User: The target is adenylate cyclase: MALEIERKFLIDIDKLPILANGYDIKQGYIQTKDKTAVRVRVKGDEAFLTIKGESVGATRLEYEYAIPVVDANEMLDMLCGKPIIDKTRYLLKHKNHLWEIDIFHKENEGLIVAEVELESEDESVELPEWIVKEVTEDARYYNSNLLEHPYSQWG

The starting minibinder is: GEERRKRLLRMLRKAAREELNELMEEYLEKNGREIKFDEDERDQIYSALSKMFDENVSLAASMSDDEFVEEFMNLAKENGFFEKILSLVQ

Folding the sequences together gives this model.
């Protein structure tokens, strides 16, 4: 029930161990005339169509359906607004923590972000040598911002 | 400066998380339905929090960190920020 606690970092790819078993994450939105959100997401071998209505009081209509990856890729290519989020996620253990390494593509090419999930804000994390800078509080690195201001446009 | 900004945002994220967890429990009790936030919605929550922080950061100049966080949270509750978050629109 709790909102996840995570820390985000930029990394030095030259110091990163060899990564294996990455999976694709692609995500985009089909534009609607109102505040209904229609999201298409590919995650590895799975894909999802998510529909969320505008909130009315304490109620929001929300639906999610598994869909064929082929259809999702076509929707992402032909129906979603651009840019989309397009990245490869790798999982990497370091000491007692599981790190998610996201390598971004297309309009976010060049961006690599590492994340680690924590059980509490005060949890000690031994940082690997490939960490460069913590960006946890920097909203520019969030998916919602990258859709509007992709990394290629940061200057 | 930048170190104070990071610290204040971290404190606000913690306070907001605690408030949202309470509201999600109340929602479940009232409606029998669990609210879950996916990664995009979590990012939108923290982005909205950052935006509200930027709009109110001038108050921090005249307050301690704890005083600012308390005042910020009071403003967020009065403005219905957390209720809107429970009903996220992308």
């Amino acid at each position: 029930m709790a909102l996840e606690i995570e820390r985000k970092f930029l990394i030095d790819i030259d110091k990163l161990p060899i990564l294996a078993n990455g999976y694709d994450i692609k995500q985009g939105y089909i534009q609607t005339k109102d505040k209904t959100a229609v999201r298409v997401r590919v995650k590895g071998d799975e894909a999802f169509l998510t529909i969320k209505g505008e909130s009315v009081g304490a109620t929001r209509l929300e639906y999610e359906y598994a869909i064929p990856v082929v259809d999702a890729n076509e929707m992402l290519d032909m129906l979603c607004g651009k840019p989309i989020i397009d990245k490869t996620r790798y999982l990497l253990k370091h000491k007692n923590h599981l790190w998610e390494i996201d390598i971004f593509h297309k309009e976010n090419e060049g961006l690599i972000v590492a994340e680690v999930e924590l059980e509490s804000e005060d949890e000690s994390v031994e940082l690997p040598e490939w960490i460069v800078k913590e960006v946890t509080e920097d909203a520019r690195y969030y998916n919602s911002n990258l859709l509007e201001h992709p990394y290629s446009q940061w200057g | 400066g930048e170190e104070r900004r990071k610290r204040l945002l971290r404190m606000l994220r913690k306070a907001a998380r605690e408030e949202l967890n309470e509201l999600m429990e109340e929602y479940l009790e009232k409606n029998g339905r669990e609210i879950k936030f996916d990664e995009d919605e979590r990012d939108q929550i923290y982005s909205a929090l950052s935006k509200m922080f930027d709009e109110n950061v001038s108050l921090a100049a005249s307050m301690s960190d704890d005083e600012f966080v308390e005042e910020f949270m009071n403003l967020a509750k009065e403005n219905g920020f957390f209720e809107k978050i429970l009903s996220l629109v992308q």

Expert: All structures and outcomes here come from computer predictions of the binding interface, not from measurements.

User: What does D40A do to the binder?

Expert: It is predicted to bind worse. Binder Asp40 forms a salt bridge with target Arg39 and hydrogen bonds with Gln27, Tyr29 and Asn143. Alanine can do neither, which likely explains why the binder's placement becomes uncertain. Asp40 stays.

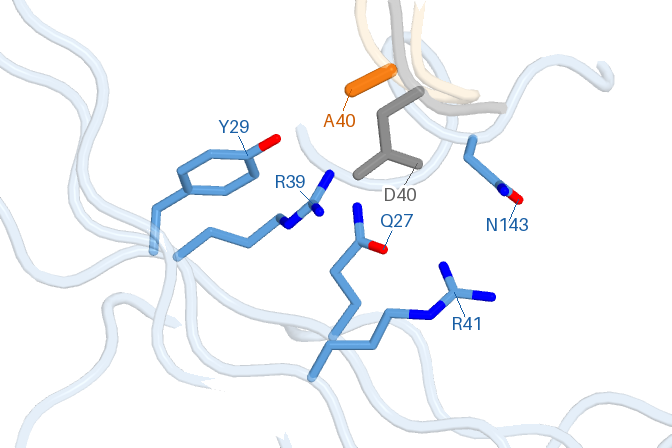
D40A near target Gln27, Tyr29, Arg39 and Asn143, with the old side chain gray, the new one orange and target residues blue. Each close-up shows one of several predicted models, with close polar atoms joined by dashes; a bond that most other predictions lack is treated as absent in the text.

User: What about R17M with M24I?

Expert: Predicted affinity decreases. Binder Arg17 lies against target Leu3 and Ile5 and pairs with Glu121, while Met24 has no lasting contact. The variant has no reliable docked position. Losing arginine's charge may be responsible, but the edits are not separated, and neither is kept.

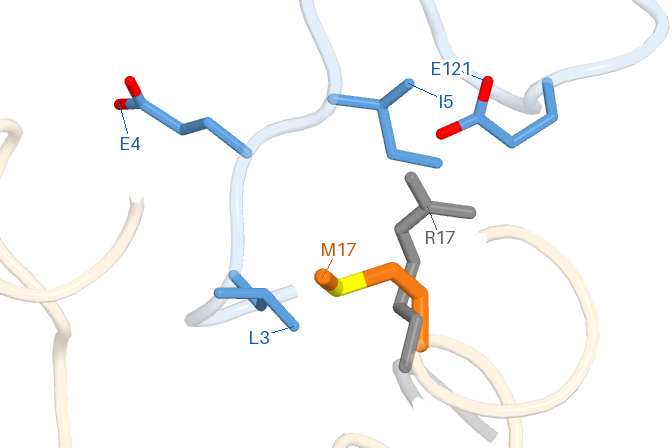
R17M beside target Leu3, Ile5 and Glu121.

User: And Q90H?

Expert: Predicted binding is essentially unchanged. Gln90, at the binder's tip, grazes target Tyr29, Ala37 and Lys52; histidine instead brushes Ser55, Ala58 and Arg60. Binder Glu39 gains a salt bridge with target Arg41, with no net benefit. The starting design remains the best design so far.

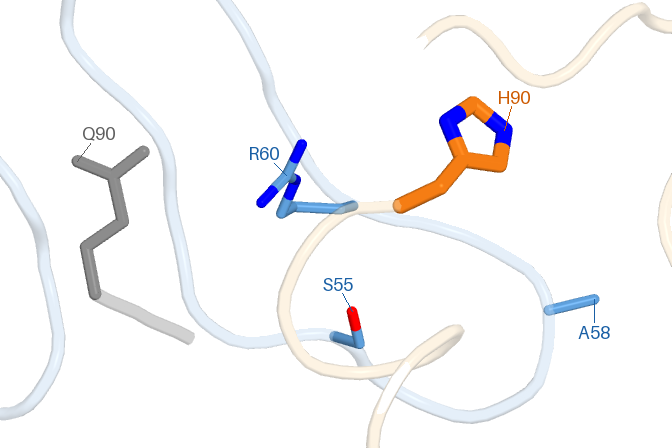
Q90H near target Ser55, Ala58 and Arg60, with the old binder overlaid on the new pose.

User: How does E41D fare?

Expert: Predicted affinity holds steady. The shorter aspartate gives up packing against target Lys52 but retains the salt bridges to Lys52 and Arg60, suggesting that charge matters more than length here. Glu41 stays.

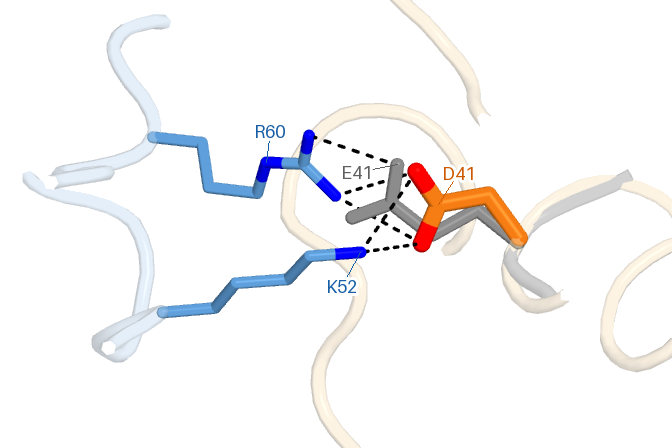
E41D with target Lys52 and Arg60.

User: What happens with K14Y?

Expert: It is predicted to destabilize the complex. Binder Lys14 rests against target Glu121, and with tyrosine the binding position is unclear. A flexible, positive side chain probably suits this acidic spot better than a neutral ring, so lysine remains.

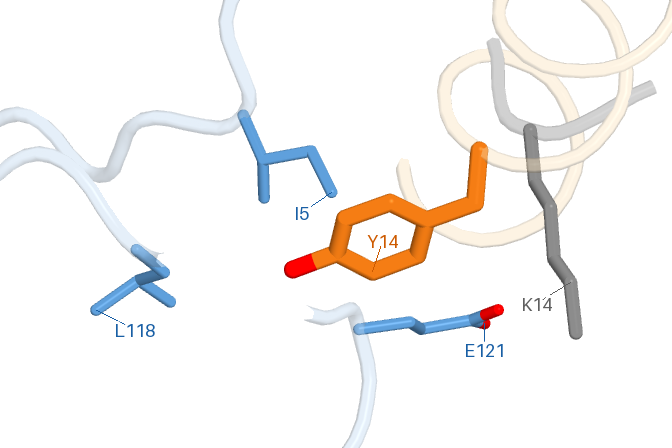
K14Y near target Ile5, Leu118 and Glu121.

User: And Y46L?

Expert: The variant is predicted to bind about as well. Binder Tyr46 packs against target Leu3 and Tyr142. Leucine keeps only Tyr142, but binder Leu20 now meets Leu3, and binder Asp43 no longer sits near the like-charged target Glu6. These shifts may compensate. The edit is not adopted.

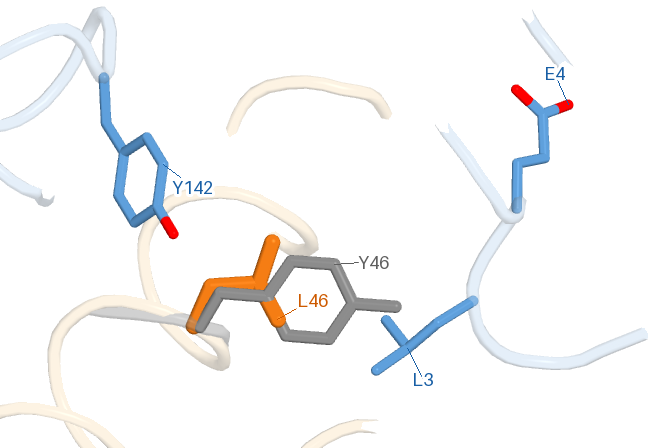
Y46L with target Leu3, Glu4 and Tyr142.

User: What about L9A, E39R and E83D together?

Expert: They are predicted to boost binding. Binder Glu39 pairs with target Arg89 but sits close to the negative Glu115. Arginine reverses this, bridging to Glu100, Glu115 and Glu117 at the cost of lying near Arg89. Binder Ala9 touches target Glu137 as leucine does, and position 83 stays off the interface. Elsewhere, binder Asp43 gains hydrogen bonds to target Ser144 and Ser47 meets Tyr142, while binder Arg10 loses its salt bridge to Glu137.

Matching the acidic cluster is a plausible cause, though no edit is isolated. All three carry forward in the best design so far.

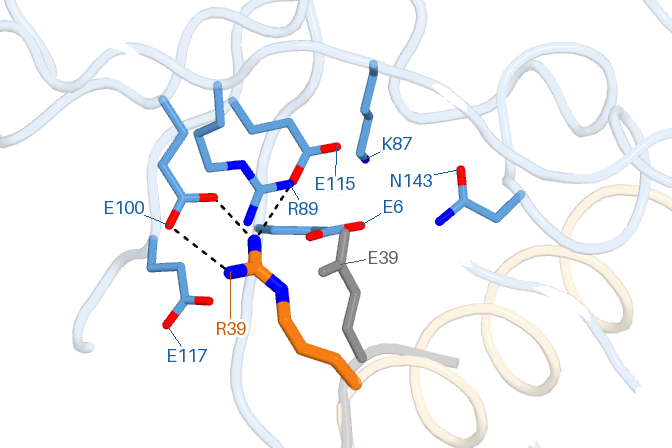
E39R among target Arg89, Glu100, Glu115 and Glu117.

User: What does K84F do?

Expert: It is predicted to diminish binding. Neither side chain steadily touches the target. Binder Asn21 loses target Ala2 and Leu3, yet binder Arg10 and Arg13 gain salt bridges, so the contacts offer no clear explanation. Lys84 stays.

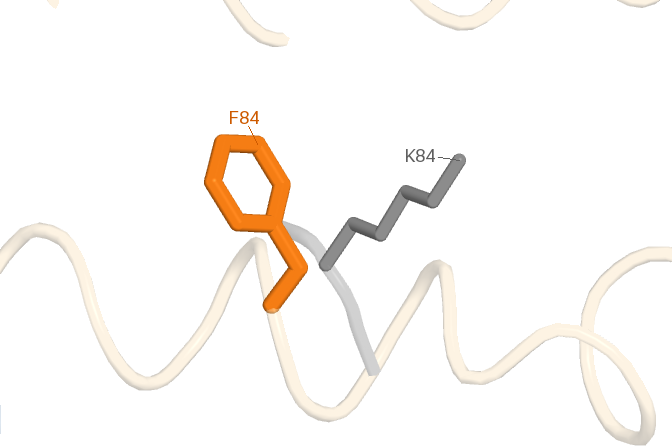
K84F, with no target residue close enough to draw.

User: How about K14I, S47D and Q90K?

Expert: Predicted affinity decreases sharply. In the best design so far, binder Lys14 touches target Glu121 and pairs with Asp122, Ser47 lies against Tyr142, and Gln90 has no stable partner. The variant cannot be placed with confidence. Removing lysine's charge may hurt, as with K14Y, and so may adding an acid beside an aromatic ring, but the blame cannot be divided. None is kept.

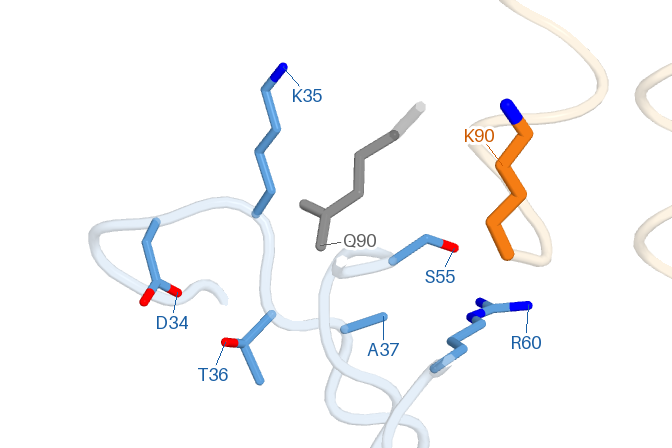
Q90K near target Lys35, Ser55 and Arg60, with the variant overlaid on the earlier design's pose.

User: And S50Q?

Expert: It is predicted to bind much worse. Binder Ser50 hydrogen-bonds to the backbone of target Glu137 and nestles against Ala139. Glutamine only skims Glu137, and binder Arg13 loses its packing on target Thr136. The longer side chain probably cannot fit this close approach, so serine remains.

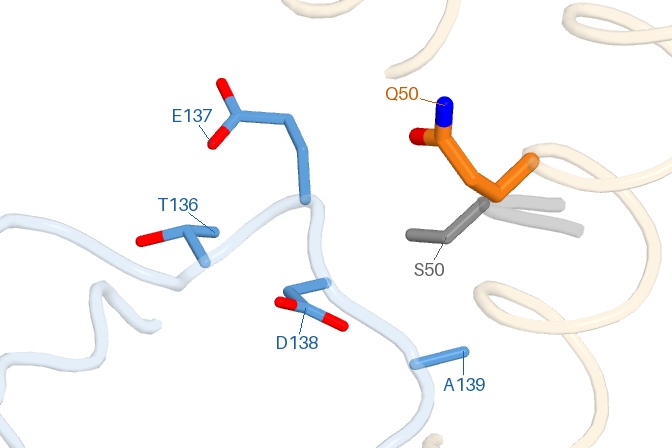
S50Q beside target Thr136, Glu137, Asp138 and Ala139.

User: What happens with R13A?

Expert: It is predicted to destabilize the complex greatly. Binder Arg13 hydrogen-bonds to target Tyr142 and the Glu6 backbone, and packs against Thr136. Alanine lacks both the reach and the donor groups, which may be why no dependable arrangement emerges. Arg13 stays.

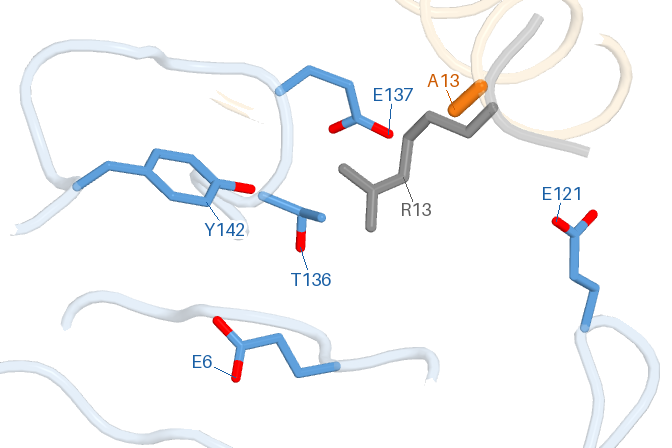
R13A among target Glu6, Thr136 and Tyr142.

User: What about A9F?

Expert: Predicted affinity increases. Binder Ala9 touches only target Glu137, whereas phenylalanine covers Thr136 too, and binder Lys6 gains packing and a hydrogen bond to the backbone of target Glu134. The broader contact along this loop apparently outweighs binder Arg13 losing Thr136 and Tyr142, and binder Arg10 approaching the positive target Arg7. Phe9 joins the best design so far.

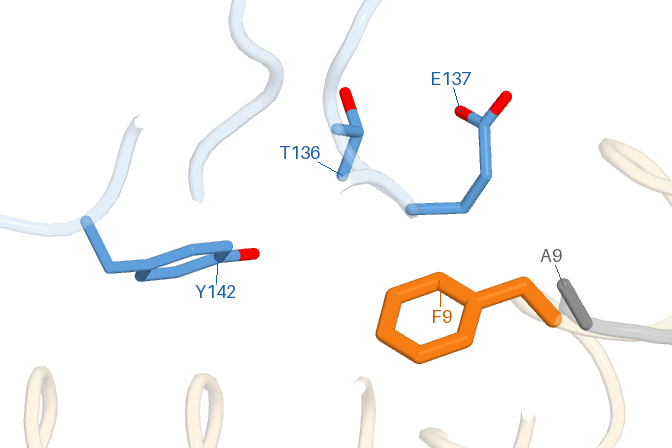
A9F with target Thr136, Glu137 and Tyr142.

User: And K6V, K14H and K51Y together?

Expert: This variant is predicted to bind far worse. Binder Lys6 engages target Glu134 and Glu137, Lys14 meets Glu121 and Asp122, and Lys51 touches Ala139 and hydrogen-bonds to Asn145. After the edits, the docking is uncertain. Stripping positive charge from an acidic interface is a likely cause, though no single edit can be blamed. All three lysines stay.

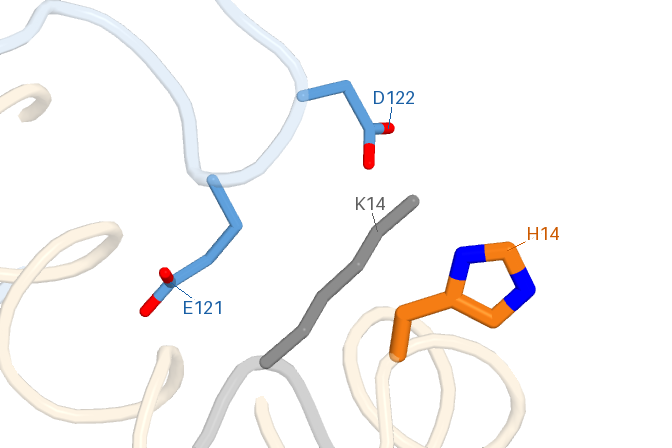
K14H near target Glu121 and Asp122, with the variant overlaid on the earlier design's pose.

User: How do L20M and Y46R fare?

Expert: They are predicted to diminish binding severely. Binder Leu20 only grazes target Leu3, while Tyr46 packs against Leu3, Glu6 and Tyr142 and hydrogen-bonds to the Glu4 backbone. The variant finds no convincing position. Since leucine is tolerated at 46, a charge may be unwelcome in this partly hydrophobic spot, but L20M could contribute. Neither is kept.

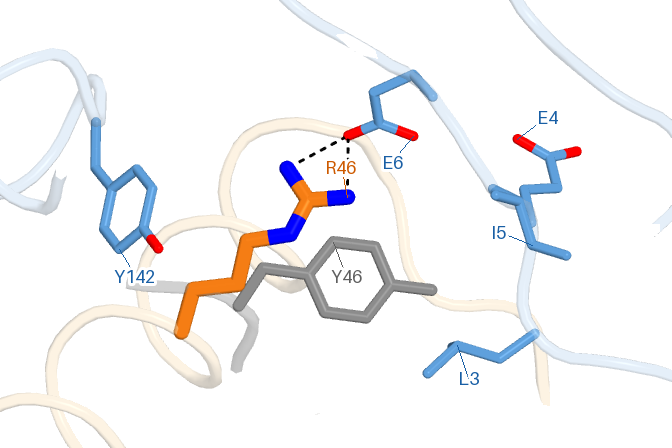
Y46R among target Leu3, Glu4, Glu6 and Tyr142.

User: What about F37A with Q90H?

Expert: The pair is predicted to stabilize the complex. Binder Phe37 packs against target Leu3, while alanine only brushes Met1 and Leu3, and binder Glu34 loses contact with Met1. Position 90 keeps its backbone hydrogen bond to target Ser55. These contacts do not explain the gain. Q90H alone is neutral in the starting design, which hints at F37A, but the background differs. Both edits carry forward.

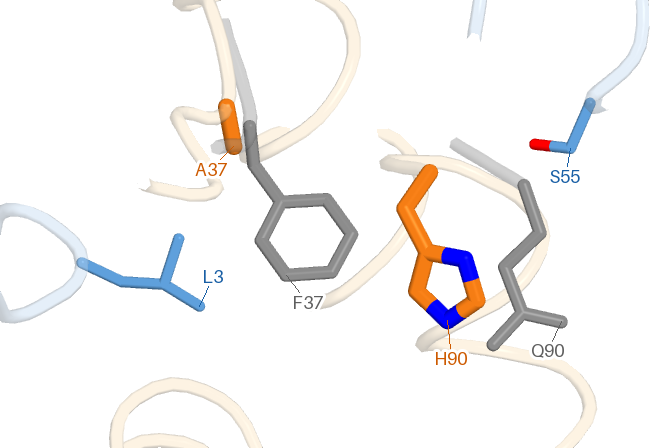
Q90H and F37A with target Ser55 and Leu3.

User: Which design is best overall?

Expert: This latest variant, carrying L9F, F37A, E39R, E83D and Q90H. It is predicted to bind far better than the start, with a confidently modelled interface.

Its sequence is: GEERRKRLFRMLRKAAREELNELMEEYLEKNGREIKADRDERDQIYSALSKMFDENVSLAASMSDDEFVEEFMNLAKENGFFDKILSLVH

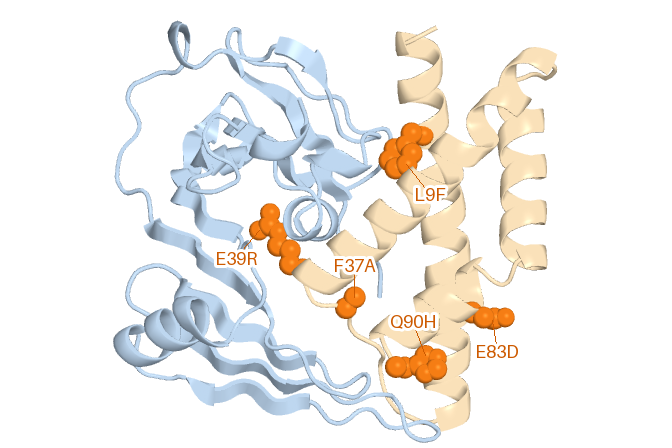
The final complex, with the target pale blue, the binder pale orange and side chains that differ from the start as orange spheres.

User: What does this target want from a binder?

Expert: The predictions favor matched charges. Binder Asp40 suits target Arg39 and its polar neighbors, and either acid works at 41 against Lys52 and Arg60. Facing the target's acidic patches, they favor Arg13 and Lys14, and probably Lys6, Arg17 and Arg39, which are only changed alongside other residues.

They also favor fitted shapes: phenylalanine at binder position 9 over target Thr136 and Glu137, a small serine at 50 against the same loop, and tyrosine or leucine at 46 against Tyr142. Position 90 appears tolerant of histidine, and 37 needs no ring.

The predictions argue against trimming Asp40 or Arg13, neutralizing Lys14, enlarging Ser50 and, less certainly, charging 46 or 47. Even positions off the interface deserve care, as K84F suggests.